Mutating a minibinder against a Pseudomonadota transposase

The target was a transposase from Pseudomonadota, or possibly one domain of it: MLAEQLERELIAKIKAQSEWAKTYGLLTGICGIGPINGAALTTLFNRIHFASSDAAVAFCGLDPRPNESGRKVGRRRLSKQGDKAARTLLYNAASSAARTDHFKDYYAMLRARGLASTAALVVIARKLLRIAYGVWRTGQAFDPGRLNLKKA

The starting binder had 71 residues: DDDDDDDETQRAKPILTAAILLFADEDYDSSSSSSSSSSDRRILSLARRLVDTFPDEDLRRKYKEALSLFQ

The two are predicted to dock like this:
């Protein structure tokens, strides 16, 4: 009940601005990205304006070498919590995507190749983030027919 | 790792995480502040109340500290 009320208020705040509502609508169209993850990604992309999908991957801690401790000191707890928050939410989105028809076989393939569950979900999280960046950058809705998952 | 949290806590964490992300930026959008100041108060009140329902004391302290920065 409290969690549902908080979710509704967060989504209402995101949708209160027309530009943010447009971004939210585009991002929630991506399989695996629901209301909470869509709100989080809308906030992230509209405030940071990443220059590339690689920059977004690095910010969210999905790059293998995310050690940049000196840069985070000036933000205190807010910046550190924002970075961790984004990574956690993308991992949740990957878990959801892995249950969809578009990603379930891809997840199974990663597991069959020997990846642990967490490693396979990190791979999917990184792919979802790059897809979300493309949708955000171009303003074009996600097209599952253009999804290329054979290249792991 | 918080794998031992109950189902209600597990459902609440992503929502709280999104709320923290919304308020964590130093470039918080001021164009929404007049209508969103009452919305912000509602969100923060709900978030604090939700944190108080967590059974794990360390987890409650962690989220309360994060949310206190927005008052």

Every structure and every change in binding described here came from prediction, not from experiment.

The first variant, Asp29Thr/Ser37Asp, ranked about level with the starting design. Asp29, on the binder's first helix, had only grazed target Arg47, and threonine made no lasting contact. Position 37, in a loop, engaged the target with neither side chain. Binder Tyr28 came to rest against target Arg47, to no evident benefit, and the starting sequence remained the working design.

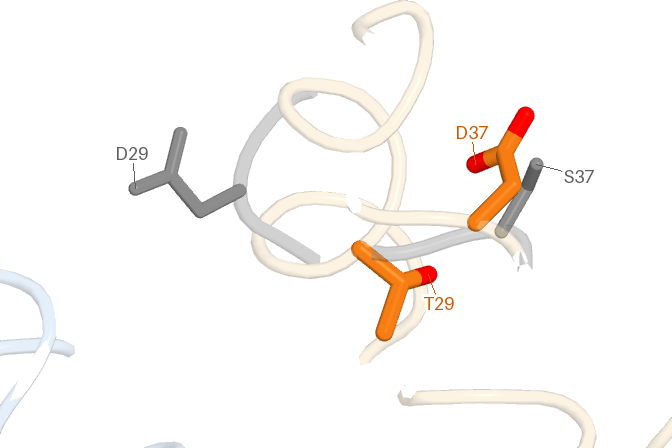
Asp29Thr/Ser37Asp, with the old binder laid onto the new pose, old side chains gray and new ones orange; target residues, otherwise blue, are too distant to appear. In every panel, a dashed line is a polar contact in that particular model; the discussion ignores those that don't recur across predictions.

Leu16His/Leu22Gln ranked far lower. On the first helix, Leu16 had brushed target Leu6, while Leu22 had leaned on target Lys13 and formed a backbone hydrogen bond with Arg47. With both leucines made polar, the binder could not be placed reliably. Lost hydrophobic surface was a plausible cause, though either mutation could have been responsible.

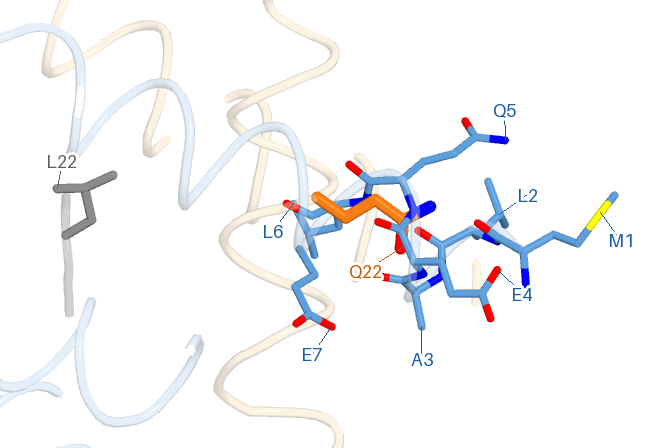
Leu22Gln, with the variant laid onto the earlier pose and target Met1 through Glu7 drawn.

Leu21Glu/Leu69Ile ranked far worse than the working design. Binder Leu21 had nestled against target Ala40 and Gly82, whereas glutamate only skimmed Arg47 and Ala85, and the backbone hydrogen bond from neighboring Leu22 disappeared. Position 69, on the third helix, had no stable contact before or after. The likelier problem was therefore a charge introduced at a largely nonpolar site.

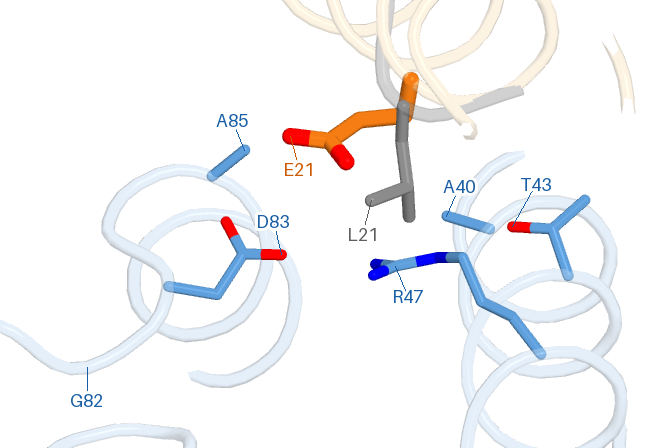
Leu21Glu among target Ala40, Arg47, Gly82 and Ala85.

With Ala24Met/Arg42Phe, the ranking was essentially unchanged. Methionine kept the alanine's contact with target Leu78 and reached Gln81. On the second helix, phenylalanine lay against target Glu9, where arginine had made a salt bridge. Binder Phe23 picked up target Lys13, but binder Ile43 let go of Leu6 and Leu10. Gains and losses may have cancelled, and neither mutation was kept.

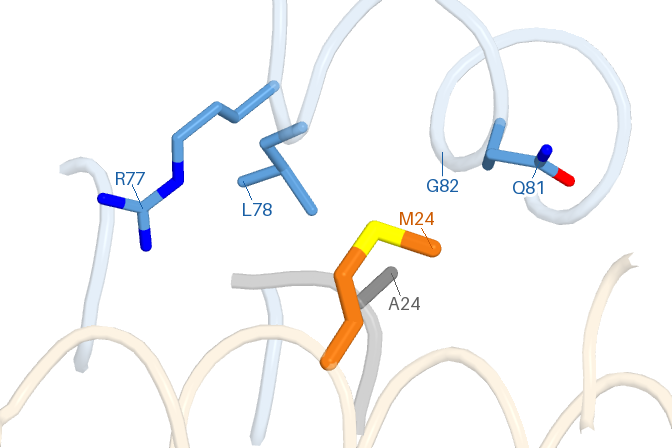
Ala24Met beside target Arg77, Leu78, Gln81 and Gly82.

Ile20Glu/Leu21Val/Asp25Ala, all on the first helix, ranked higher. Position 20 shifted from target Gln81 to Ala85. Valine kept target Ala40 and exchanged Gly82 for Ala85, Ala86 and Leu89. Alanine gave up the aspartate's salt bridge to target Arg47 but sat against Thr43, Leu44 and Arg47. Binder Ala18 gained target Ile36, and binder Glu26 formed a salt bridge with Lys13. Binder Leu22 lost its backbone hydrogen bond but reached target Thr43. Smaller side chains at 21 and 25 may have let the helix settle more snugly, although no single mutation could be credited. This became the working design.

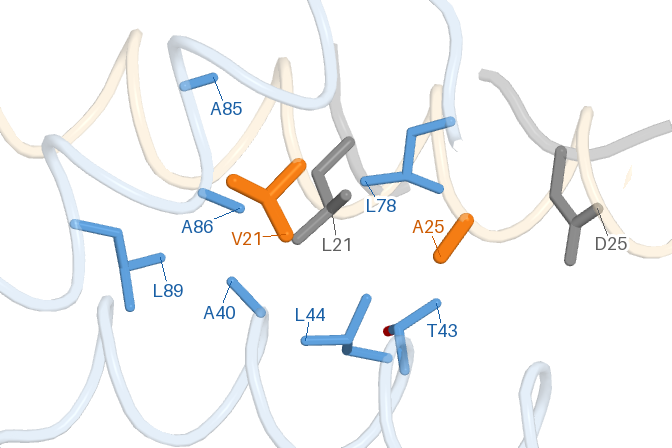
Leu21Val and Asp25Ala with target Ala40, Thr43, Leu44, Ala85, Ala86 and Leu89.

Val21Leu/Asp40Val/Arg49Leu ranked much lower than that design. It replaced the valine in the target's nonpolar patch, the aspartate paired with target Lys13, and the second-helix arginine lying on target Leu2. No dependable pose emerged, so the damage could not be apportioned. The starting design had accommodated leucine at 21, which argued against blaming its size alone.

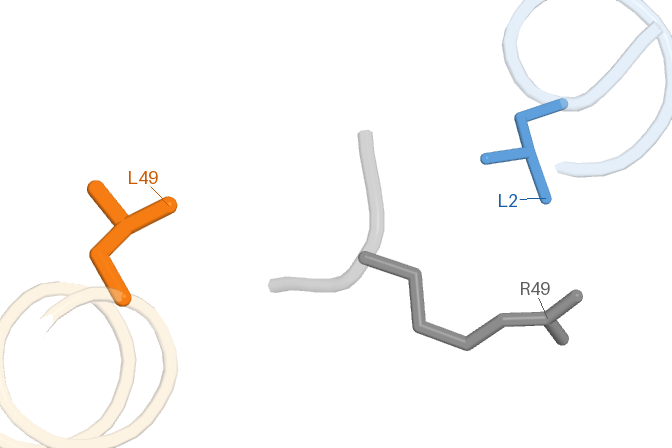
Arg49Leu near target Leu2, with the variant laid onto the earlier pose.

Next came Ala18Gly/Tyr28Ala, which ranked far worse. In the working design, Ala18 touched target Ile36, while Tyr28, farther along the first helix, spread across target Ile48, Phe59 and the loop of Arg76, Arg77 and Leu78, with a backbone hydrogen bond to Arg76. The variant's placement was uncertain. Alanine could hardly have covered the surface of an aromatic ring, and glycine may also have loosened the helix.

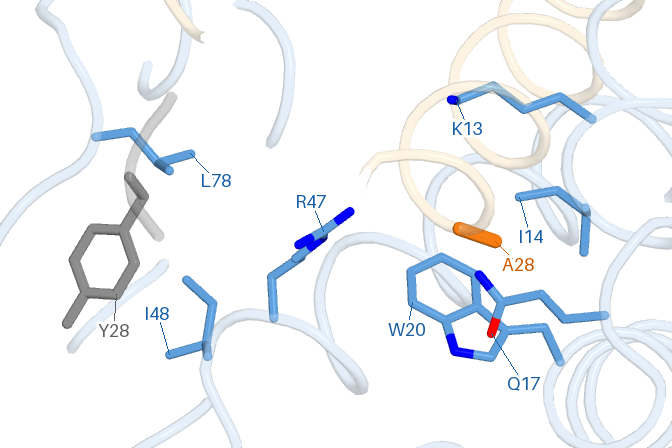
Tyr28Ala, with the variant laid onto the earlier pose, near target Arg47, Ile48 and Leu78.

Ile15Ala/Tyr28Ala ranked far below the working design. Besides losing the tyrosine ring, it shortened a side chain that had rested on target Ala3, Leu6, Glu7 and Ile36. Again there was no trustworthy pose, perhaps because two widely spaced anchors of the first helix had been trimmed at once.

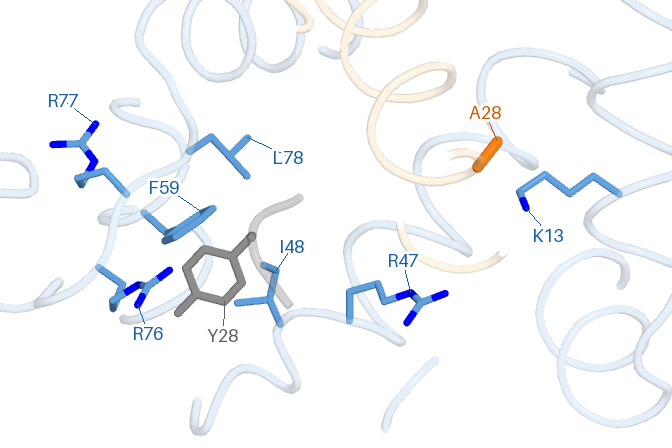
Tyr28Ala, with the variant laid onto the earlier pose, beside target Ile48, Phe59 and Arg76 through Leu78.

Tyr28Leu/Arg49Gln ranked lower. Leucine preserved most of the tyrosine's contacts, including the backbone hydrogen bond, but missed target Leu78. Glutamine lay on target Leu2 as arginine had. Elsewhere, binder Ala18, Glu20 and Ala25 lost target Ile36, Ala85 and Thr43, respectively. This suggested that leucine seated the helix less well, though the glutamine may have contributed.

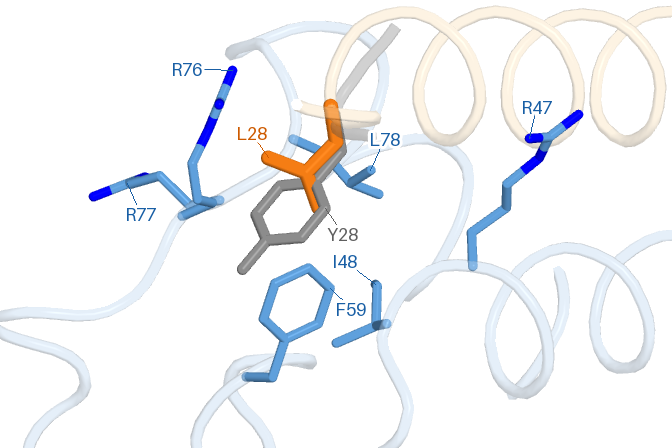
Tyr28Leu with target Arg47, Ile48, Phe59 and Arg76 through Leu78.

Arg11Tyr/Ala66Arg ranked better. Early in the first helix, Arg11 had formed a salt bridge with target Glu4. Tyrosine instead lay across Ala3 and Glu4 and made a hydrogen bond to Glu7, a fitting role for a flat ring with a polar tip. On the third helix, arginine touched target Gln81 just as alanine had. Binder Glu26 gained contact with target Arg47, while binder Glu20 left Ala85. The contacts pointed toward the tyrosine, but it was never tested alone. Both mutations entered the working design.

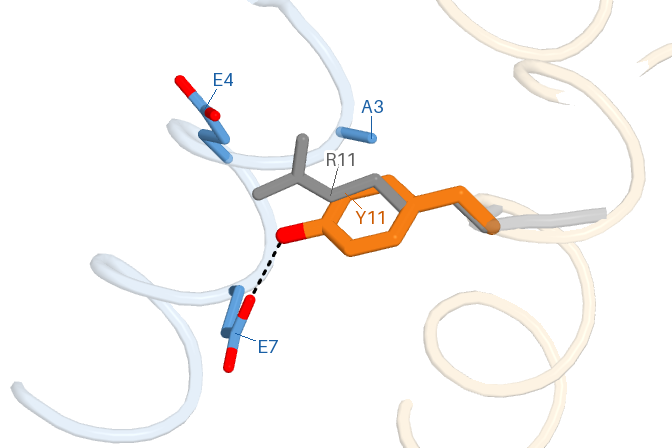
Arg11Tyr beside target Ala3, Glu4 and Glu7.

Against this new working design, Pro14Gln/Glu26Val ranked worse. Glutamine met target Ile36 more fully than proline had. However, Glu26 had made salt bridges to both target Lys13 and Arg47, and valine managed only a glancing contact with Arg47. Binder Ala18, Ala19 and Ala25 also lost contacts. New ones from binder Tyr11 and Ser39 apparently did not make up for these and the missing charge pairs.

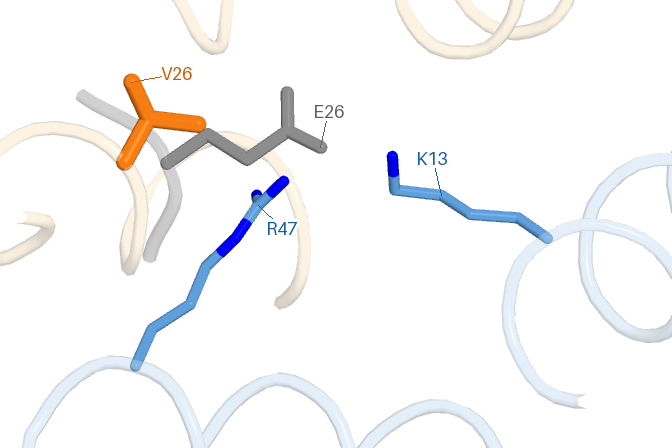
Glu26Val with target Lys13 and Arg47.

Ile15Ala/Thr17Glu ranked lower. Of the isoleucine's target partners, alanine retained only Leu6. Glutamate kept the threonine's contacts with target Ala85, Thr88 and Leu89, but brought a charge to that uncharged patch. Binder Ala18, Ala19 and Val21 lost target Ile36, Leu10 and Leu89, respectively, suggesting a poorer fit along the helix.

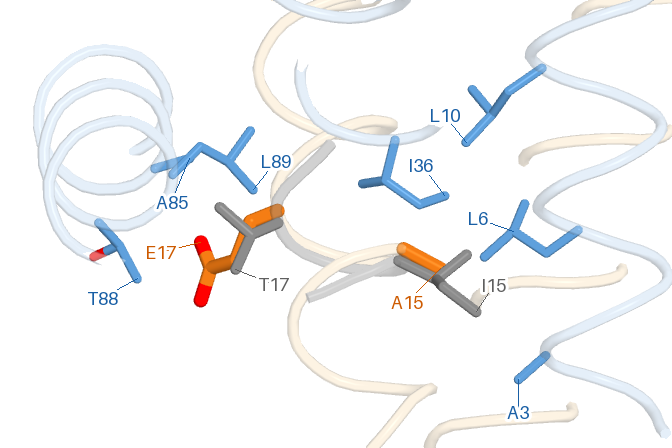
Ile15Ala/Thr17Glu with target Ala3, Leu6, Ile36, Ala85, Thr88 and Leu89.

The pair Ile15Ala/Asp29Thr ranked worse. Ala15 again reached only target Leu6, and binder Tyr11, one turn away, lost its hold on target Ala3, Glu4 and Glu7. Asp29 formed a salt bridge with target Arg47 in the working design, and threonine replaced it with a hydrogen bond. Asp29Thr had seemed harmless earlier, which cast suspicion on the alanine, but there had been no salt bridge to lose then.

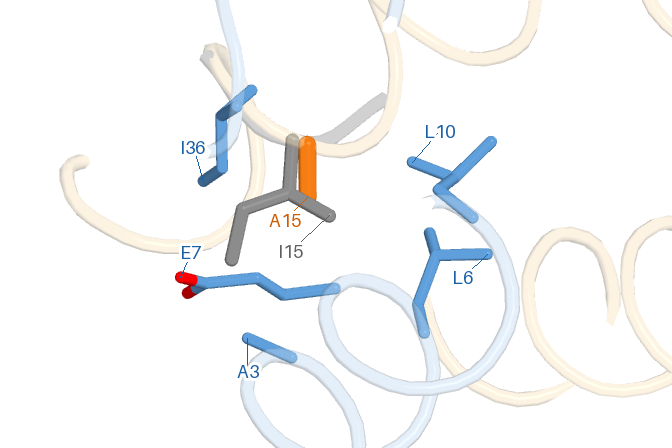
Ile15Ala among target Ala3, Leu6, Glu7, Leu10 and Ile36.

Thr17Glu/Glu26Val ranked much worse. Glu17 again kept the threonine's neighbors, while Val26 made no lasting contact, forfeiting the salt bridges to target Lys13 and Arg47. Binder Ala18 and Val21 lost target Ile36 and Leu89, and binder Tyr28 lost its backbone hydrogen bond. In effect, a negative charge had moved from a positive patch to an uncharged one, which may have hurt at both sites.

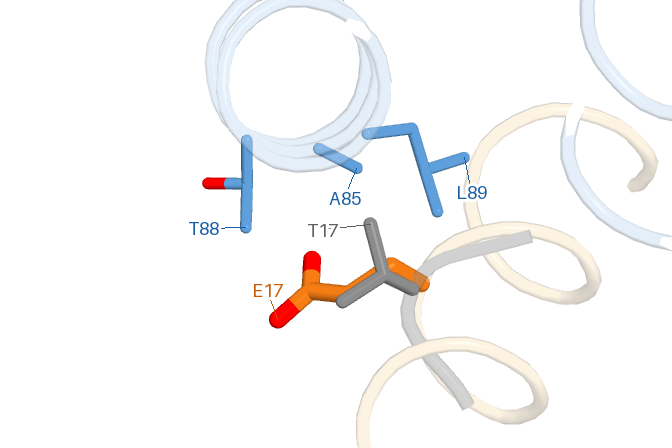
Thr17Glu beside target Ala85, Thr88 and Leu89.

With Glu26Val/Tyr28Leu, the binder ranked far lower. Neither new side chain engaged the target steadily, so both the glutamate's salt bridges and the tyrosine's broad contact were gone. Binder Val21 slid from target Ala86 and Leu89 toward Thr43. Leucine at 28 had stayed engaged when Glu26 was present, hinting that these positions supported each other.

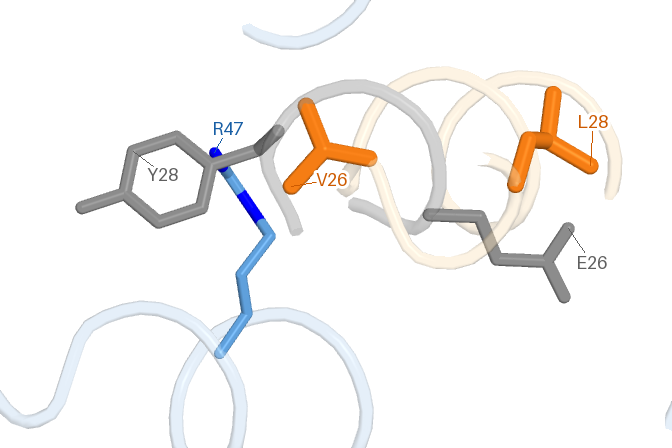
Glu26Val/Tyr28Leu near target Arg47, with the old binder laid onto the new pose.

Ala18Phe/Val21Ile ranked far worse. Phenylalanine kept target Ile36 and added Leu10, Ile14, Ala39 and Ala40, while isoleucine traded target Ala40 for Leu44. These local contacts did not explain the drop. However, binder Thr17, Ala25 and Glu26 lost packing against target Thr88, Thr43 and Arg47, so the extra bulk may have wedged the helix out of position.

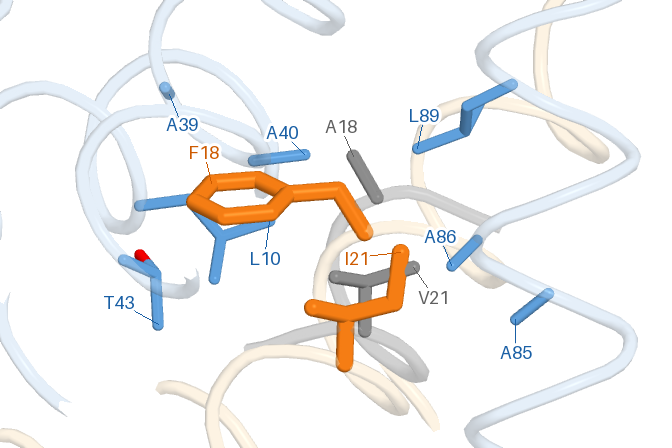
Ala18Phe/Val21Ile among target Leu10, Ala39, Ala40, Ala85, Ala86 and Leu89.

The best design overall carried Arg11Tyr/Ile20Glu/Leu21Val/Asp25Ala/Ala66Arg, ranked higher than the start, and had a confidently predicted interface: DDDDDDDETQYAKPILTAAEVLFAAEDYDSSSSSSSSSSDRRILSLARRLVDTFPDEDLRRKYKERLSLFQ

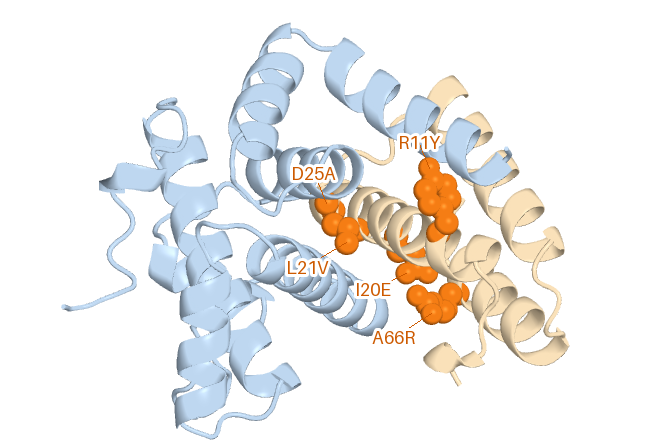
The final complex, with the target pale blue, the binder pale orange, and side chains that differ from the start as orange spheres.

For this target, the predictions favored a binder whose first helix carried most of the interface, with small side chains in the middle and larger anchors on either side. The middle used Ala18, Val21 and Ala25, with uncharged Thr17 and nonpolar Leu22 alongside. On one side, Tyr11 and Ile15 covered the start of the target's first helix. On the other, aromatic Tyr28 met target Ile48, Phe59 and the nearby loop, and acidic Glu26 paired with target Lys13 and Arg47, joined at Arg47 by binder Asp29. The binder's second helix added hydrophobic Ile43, Leu46 and Leu50, and salt bridges from Asp40 and Arg42.

Because mutations always came in groups, each single-position preference remained an inference. With that caution, the predictions favored keeping both anchors large and position 26 acidic, while avoiding charge at 17 or 21, polar replacements for the leucines at 16 and 22, and added bulk at 18 and 21.